# A nanobody against a DUF4252 domain-containing protein

The nanobody covered a helix and two neighboring loops of a DUF4252 domain-containing protein from Rikenellaceae. The helix presented methionines beside lysines and an arginine; one loop was rich in charged residues and the other was nonpolar.

Target sequence: MKMKVIAMLAAFALTASAVQAQELPRKVQNVEVLDLDGKPAKLPYFGEKNLMIFYVDPDRHKQNEDFTIELEQNHRAESDNIHGFGVMNLKDAPMVPNGMARNMAKKRTAKNGATVLADQNRILSTAWALGDCNNQFVLMIVSKEGELVFLRKGELSDADKEAFYETIEKYK

Starting nanobody sequence: QVQLQESGGGLVQAGGSLRLSCAVSGIKVNSRDMYWYRQAPGKQRELVAIIIGDDITDYADSAKGRFTISRDNTKNTVYLQMDNLKPEDTAVYYCNAGARKKHYWGQGTQVTVSS

Predicted starting complex, target first:
Amino acid sequence: MKMKVIAMLAAFALTASAVQAQELPRKVQNVEVLDLDGKPAKLPYFGEKNLMIFYVDPDRHKQNEDFTIELEQNHRAESDNIHGFGVMNLKDAPMVPNGMARNMAKKRTAKNGATVLADQNRILSTAWALGDCNNQFVLMIVSKEGELVFLRKGELSDADKEAFYETIEKYK
Amino acid sequence: QVQLQESGGGLVQAGGSLRLSCAVSGIKVNSRDMYWYRQAPGKQRELVAIIIGDDITDYADSAKGRFTISRDNTKNTVYLQMDNLKPEDTAVYYCNAGARKKHYWGQGTQVTVSS
């Protein structure tokens, strides 16, 4: 009697974990956002390379700075098959006018050569069903087949970082 | 405890200059985006200047060419140098620090520009 109940609770816990896994991978489509001059731009190399995407509320651009510095230094996510870039979530960052946010990003990327786009209307989060990205640093991997295969929002734990490295390794 | 304290405001004639200071405790000014805002009577608060990492700056159109934001990491202080002041610059000026979970505000310093 009690062993059947314990087994049912364990099965329920495993079922909850399986439901969480079923949200990824999932197919996503390219989107059109803005470049830093405010002109229409699609996500670069979508469908051609595996993508490492940082979708970041500018109010949280420093949230995982230790991790982004680590990535630049250890080269563990670098491959001819991977393209990394940022997208600013400007709709959820009301402290700074959109034009100023793009200008600051232009000045920053001129120093380090990074690619950054601007999403002023939640286009990316809506199209990819990312949910609420307000005040979030969002880390994603999209395969060259157009599948969202990794999604983490907010401050990355050590386990999140290790899961990212395990996942990105498969797409080198 | 994060605290921001503005100083350096006052009464100045048009064409004059003022330097505002924002003394910061509880966080490092070089670890945060730092902002100057102002609010004139009956108007909404507006962003005047921002400084981020590597001393990258930008300004509202009304301030470009006349105002300069800077910081001194040794004194943990942010400055707003205001030159060629105009009566329309009359406002309470606020320092703001961006932090991971919230923005911190100072109490403000009054700048009054007489014609």

Residues are numbered sequentially along each chain, without an antibody numbering scheme. The binder's CDR2 lay along the target helix from Met100 to Lys111, its framework met target Met95 and Val96, and its CDR1 reached target His61.

All structures and binding effects described here were computed, not measured. Each step changed the best binder so far, called the parent, and was compared with it.

## Step 1. Asn96Tyr

Binder Asn96, in CDR3, only grazed target Met95. With tyrosine there, predicted binding was essentially unchanged, and the parent was retained. The ring rested against Met95, but binder His103 lost contact with that methionine, so one contact may simply have replaced another.

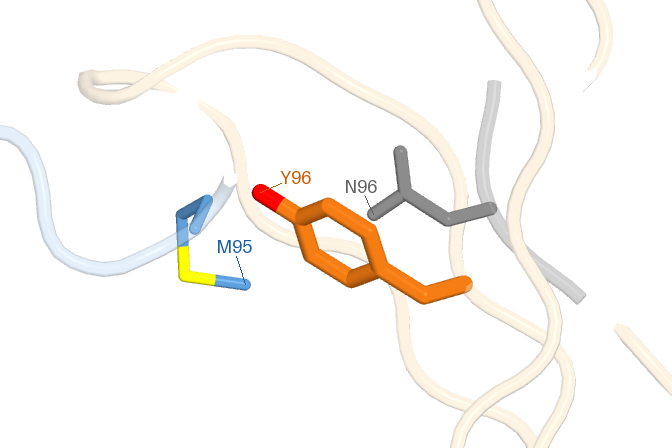
Asn96Tyr beside target Met95, with the old side chain in gray, the new one in orange and the target in blue. These views use one predicted model apiece and draw its polar contacts as dashes; the text counts only contacts that most of the models share.

## Step 2. Asp33Asn + Asp58Glu

In CDR1, Asp33 hydrogen-bonded to target His61. In CDR2, Asp58 lay against target Met100 and Met104 and formed a salt bridge with Lys107. Predicted affinity stayed about level, so the parent stood. Asn33 merely brushed target Pro58 and His61, while Glu58 preserved the aspartate's contacts and also reached Asn103, probably because it kept the charge on a longer arm.

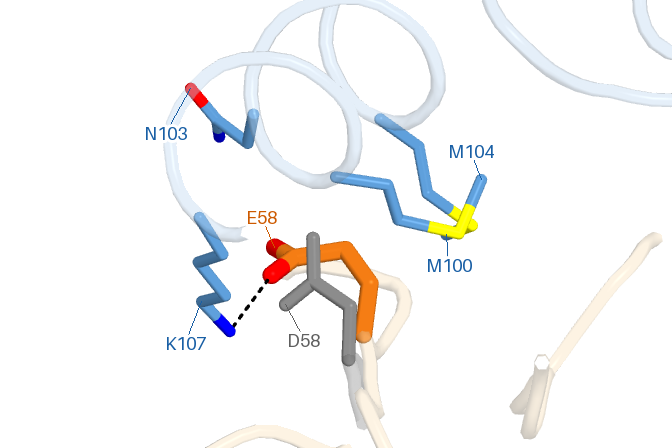
Asp58Glu with target Met100, Asn103, Met104 and Lys107.

## Step 3. Ile52Met + Tyr59Pro

Within CDR2, Ile52 rested on target Met104, and Tyr59 lightly touched target Met100. The predicted effect was negative, and the pair was dropped. No reliable pose emerged. Proline may have distorted the strand, although the two changes could not be separated.

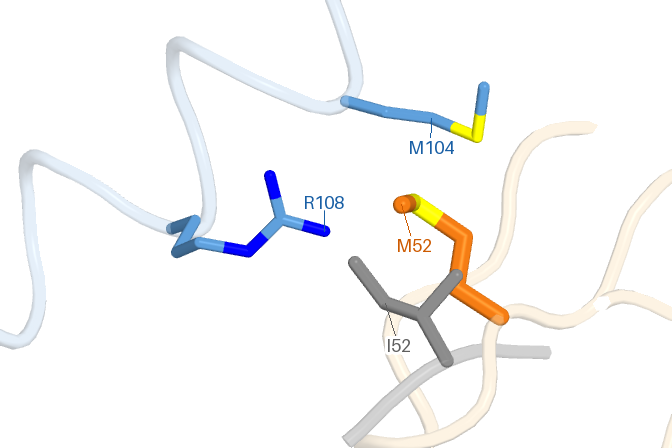
Ile52Met near target Met104 and Arg108.

## Step 4. Ser31Ala + Ile56Gln + Asp58Glu

Ser31 skimmed target Lys62, Ile56 nestled among target Met104, Lys107, Arg108 and Lys111, and Asp58 paired with Lys107. Predicted affinity decreased, leaving the parent in place. The complex could not be modelled with confidence. Since Glu58 had been tolerated in step 2, a plausible cause was polar glutamine in a nonpolar site built from methionine and the hydrocarbon stems of basic side chains.

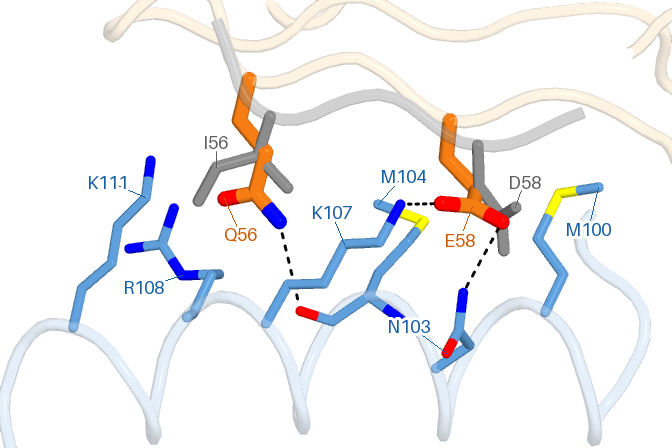
Asp58Glu and Ile56Gln along the target helix, including Met104, Lys107, Arg108 and Lys111.

## Step 5. Asp54Tyr + Tyr59Lys

The backbone of Asp54 hydrogen-bonded to target Lys111, while Tyr59 sat at the edge of target Met100. Predicted binding was reduced, and neither change was kept. The binder's placement became uncertain. Both changes made CDR2 more positive, which may have been unfavorable opposite a basic helix.

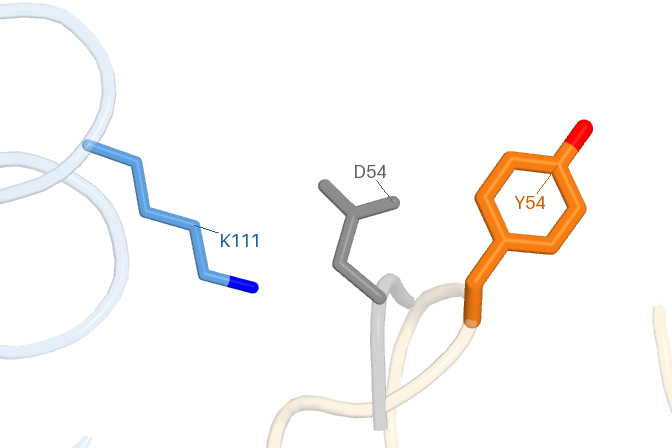
Asp54Tyr beside target Lys111.

## Step 6. Tyr35Ser

Tyr35, in CDR1, made marginal contact with target Val96. The predicted effect was neutral, and the parent remained. Serine had no lasting contact with the target, suggesting that the ring had contributed little.

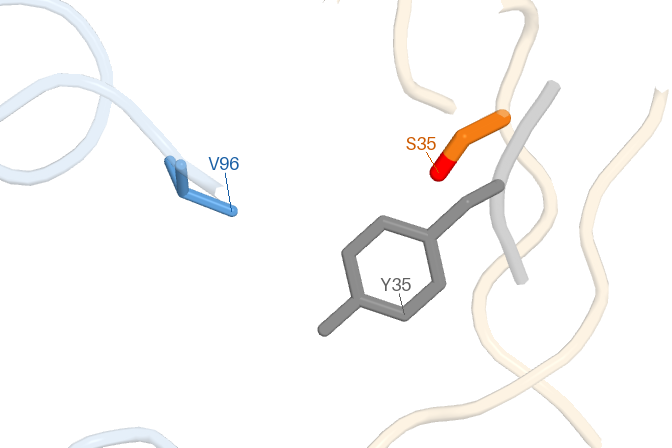
Tyr35Ser near target Val96.

## Step 7. Ser31Lys

Ser31 had only a glancing contact with target Lys62. Predicted affinity increased, and this variant became the parent. Lys31 hydrogen-bonded to Lys62 through its own backbone, and framework Leu47 gained contact with target Pro97. Neither contact used the new amino group, so the benefit may have come from a shift in the binder's seating.

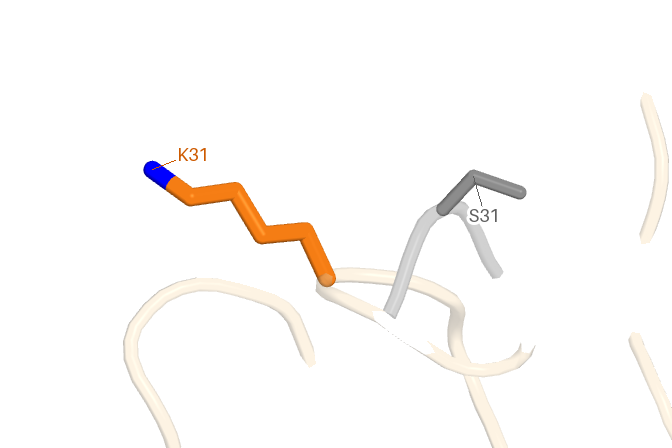
Ser31Lys, with the old binder laid onto the new pose and no target residue near enough to be drawn.

## Step 8. Asp54Trp + Asp58Met

Asp54 made its backbone bond to target Lys111. In this parent, Asp58 touched target Met100 and Met104 and hydrogen-bonded to Asn103. Predicted affinity decreased sharply, and the variant was discarded. It had no dependable pose, perhaps because two carboxylates facing the basic helix had been removed together.

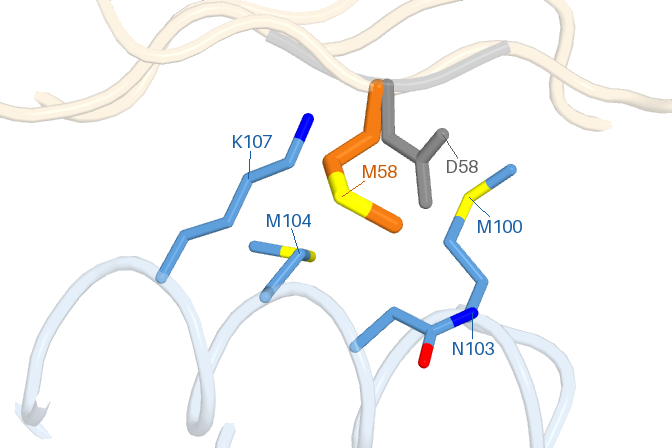
Asp58Met with target Met100, Asn103, Met104 and Lys107.

## Step 9. Ile50Pro + Ile56Val + Tyr59His

Ile50 lay on target Met104, Ile56 spanned the helix from Met104 to Lys111, and Tyr59 grazed target Met100. The predicted effect was negative, so the parent stayed. Pro50 touched both methionines and His59 remained peripheral, but the shorter Val56 missed Lys111, and binder Arg100 lost a hydrogen bond to the backbone of target Gln63. Reduced reach or strain from proline could have been responsible.

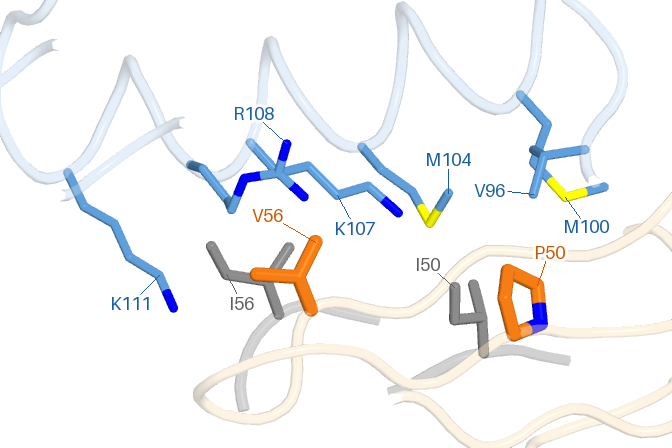
Ile56Val and Ile50Pro facing target residues that include Met100, Met104, Lys107 and Lys111.

## Step 10. Asp58Trp + Tyr59Ile

Asp58 bonded to target Asn103 beside the helix methionines, whereas Tyr59 hardly met the target. Predicted binding was greatly reduced, and the pair was set aside. No well-defined complex was obtained. A bulky indole was probably a poor substitute for a small carboxylate here, though Ile59 may have contributed.

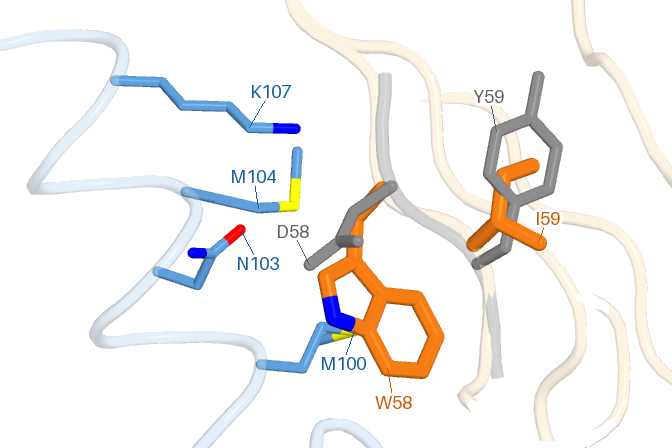
Asp58Trp and Tyr59Ile near target Met100, Asn103, Met104 and Lys107.

## Step 11. Asp54Tyr + Arg100Met

Asp54 had its backbone bond to target Lys111. Arg100, in CDR3, bonded to the backbone of target Gln63 and formed a salt bridge with Asp66. Predicted affinity decreased, and the parent was kept. Tyr54 leaned on Lys111, binder Met100 only brushed target Asp59 and Arg60, and binder Asp33 lost its bond to target His61. Polar contacts had apparently been given up for too little packing.

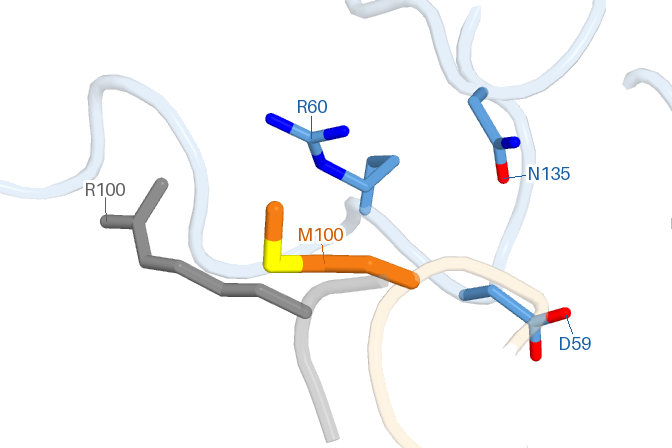
Arg100Met near target Asp59, Arg60 and Asn135, with the old binder laid onto the new pose.

## Step 12. Ile50Leu + Lys101Arg

Ile50 contacted target Met104, and the backbone of Lys101 hydrogen-bonded to target Arg60. Although both changes were conservative, predicted binding was reduced, and they were dropped. Leu50 reached target Met100 as well, but Arg101 kept only faint contact with Arg60, and binder Ile56 left target Lys111. Those losses may have outweighed the added packing.

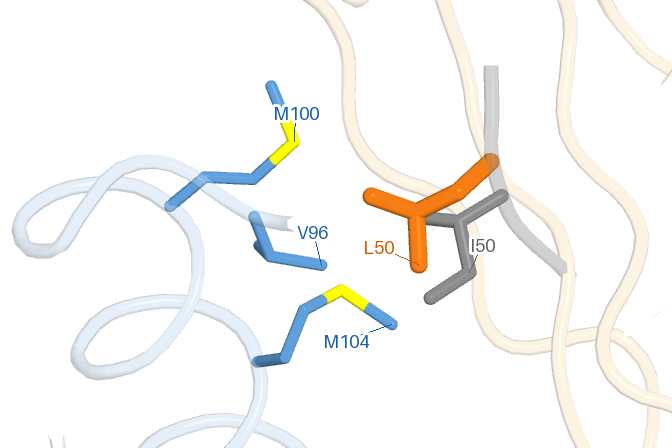
Ile50Leu with target Val96, Met100 and Met104.

## Step 13. Asp33Arg + Asp54Glu + Asp58Tyr

The three aspartates hydrogen-bonded to target His61, Lys111 and Asn103, respectively. The predicted effect was strongly negative, and the parent stood. The binder found no convincing position. Reversing one charge and removing another probably weakened attraction to this basic surface, but no single change could be blamed.

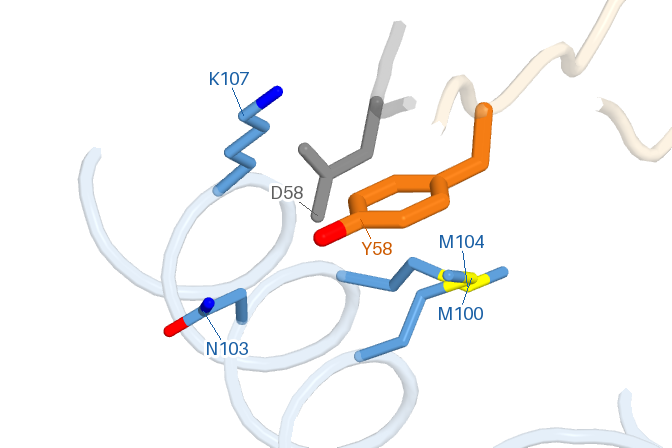
Asp58Tyr with target Met100, Asn103, Met104 and Lys107.

## Step 14. Ile52Asp + Thr57Ile + Arg100Tyr

Ile52 rested on target Met104, the backbone of Thr57 bonded to target Lys107, and Arg100 engaged target Gln63 and Asp66. Predicted affinity increased greatly, making this the new parent.

Asp52 still touched Met104 and formed a salt bridge with target Arg108, as did binder Asp54. Ile57 preserved the backbone bond, which needs no particular side chain, and Tyr100 lay against target Arg60. Better charge complementarity was a likely reason, although the three changes shared the credit.

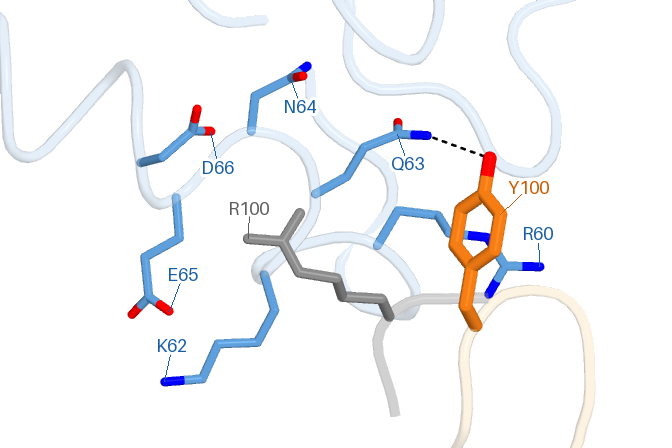
Arg100Tyr beside target Arg60 and the stretch from Lys62 to Asp66.

## Step 15. Gly53Lys + Asp58Lys

Gly53 had no persistent target contact. Asp58 now touched both helix methionines, bonded to target Asn103 and paired with target Lys107. Predicted binding was severely reduced, and neither lysine was retained. The pose was unresolved, consistent with repulsion between the added positive charges and the helix.

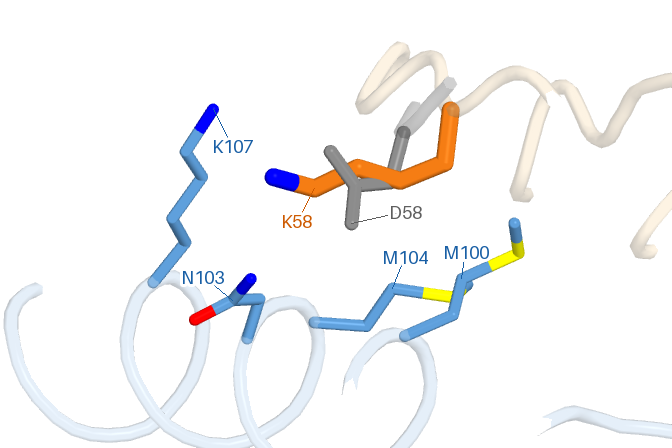
Asp58Lys with target Met100, Asn103, Met104 and Lys107.

## Step 16. Lys101Gly

Lys101 lay alongside target Arg60. Removing its side chain left predicted affinity about the same, and the parent continued. Gly101 scarcely contacted Arg60, so the lysine's packing seemed dispensable.

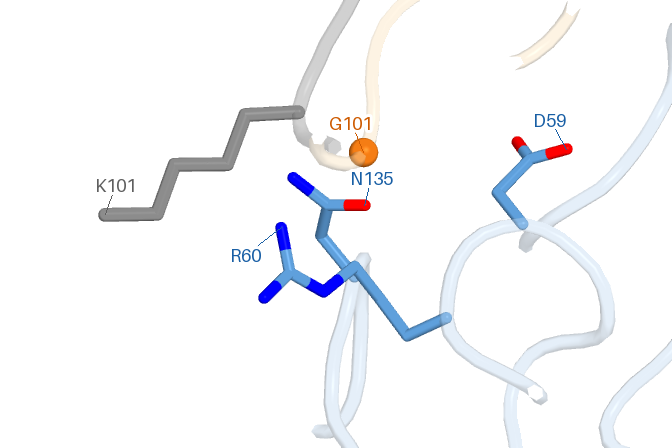
Lys101Gly near target Asp59, Arg60 and Asn135.

## Step 17. Asp33Glu + Asp58Phe

In this parent Asp33 only skimmed target His61, while Asp58 held target Asn103 and Lys107. Predicted affinity decreased steeply, and the pair was rejected.

Glu33 contacted His61 and paired with target Arg108, and binder His103 gained a bond to target Asp59. However, Phe58 lay against target Met104 and Lys107 without polar bonds, binder Asp52 and Ile56 lost Met104, and binder Asp54 lost Arg108. The ring may have unsettled CDR2, or Glu33 may have competed for the arginine.

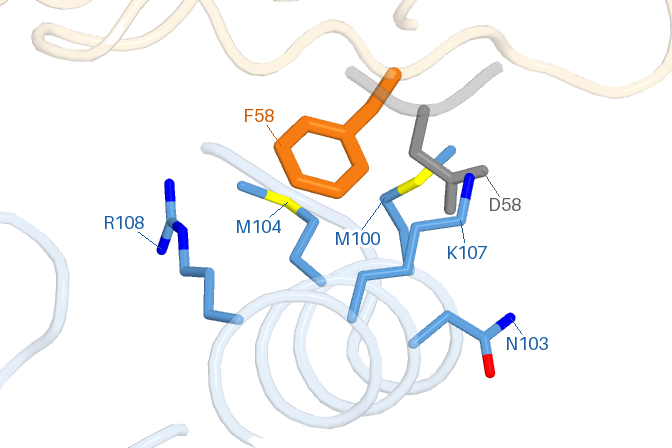
Asp58Phe with target Met100, Asn103, Met104, Lys107 and Arg108.

## Step 18. Gly98Leu + His103Arg

In CDR3, Gly98 made no stable target contact, and His103 rested on target Met95. Predicted binding was improved, and both changes were kept. Leu98 settled against target Asp59, while Arg103 formed a salt bridge with it and still touched Met95. This closer hold on the loop apparently outweighed the loss of binder Asp54's bridge to target Arg108 and binder Asp58's contact with target Met100.

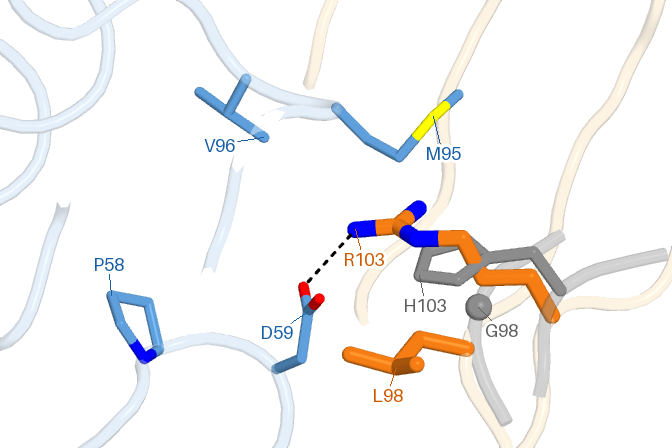
His103Arg and Gly98Leu with target Pro58, Asp59, Met95 and Val96.

## The resulting design

The best design came from step 18 and carried Ser31Lys + Ile52Asp + Thr57Ile + Gly98Leu + Arg100Tyr + His103Arg. Its predicted binding was greatly improved over the start, and its interface was modelled with confidence.

Final nanobody sequence: QVQLQESGGGLVQAGGSLRLSCAVSGIKVNKRDMYWYRQAPGKQRELVAIIDGDDIIDYADSAKGRFTISRDNTKNTVYLQMDNLKPEDTAVYYCNALAYKKRYWGQGTQVTVSS

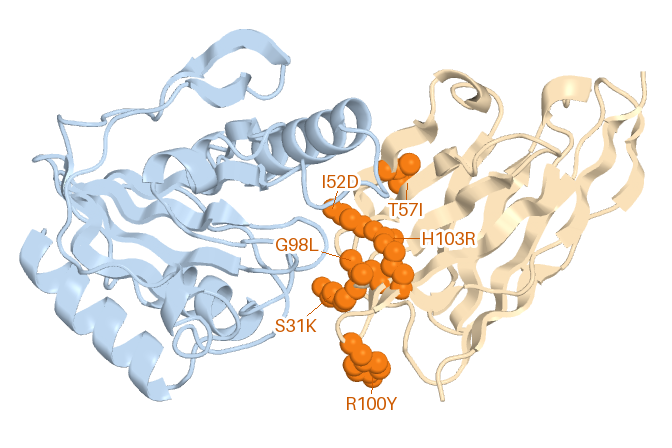
The final complex, with the target in pale blue, the binder in pale orange and side chains that differ from the start as orange spheres.

## What the predictions favored

Against the target helix, the predictions favored a CDR2 combining acidic and aliphatic side chains. Binder Asp52 and Asp58 paired with target Arg108 and Lys107, Ile50 and Ile56 covered target Met104, and the backbone of residue 57 bonded to Lys107. Position 58 tolerated glutamate, but every variant without an acid there had much lower predicted affinity, although each carried other changes too.

At the nonpolar loop, binder Tyr37 and Trp105 held target Met95, and Leu47 covered target Val96 and Pro97; these framework residues were never varied. At the charged loop, the models favored Leu98 with Arg103 around target Asp59, while binder Asp33 bonded to target His61. Lys31 also helped predicted binding, though it had no clear contact in the final complex. The side chains at binder positions 35 and 101 seemed to matter little.

The predictions argued against adding positive charge or proline to CDR2, putting aromatic rings at 54 or 58, and making Ile56 shorter or polar. All of these cautions rest on changes made in combination.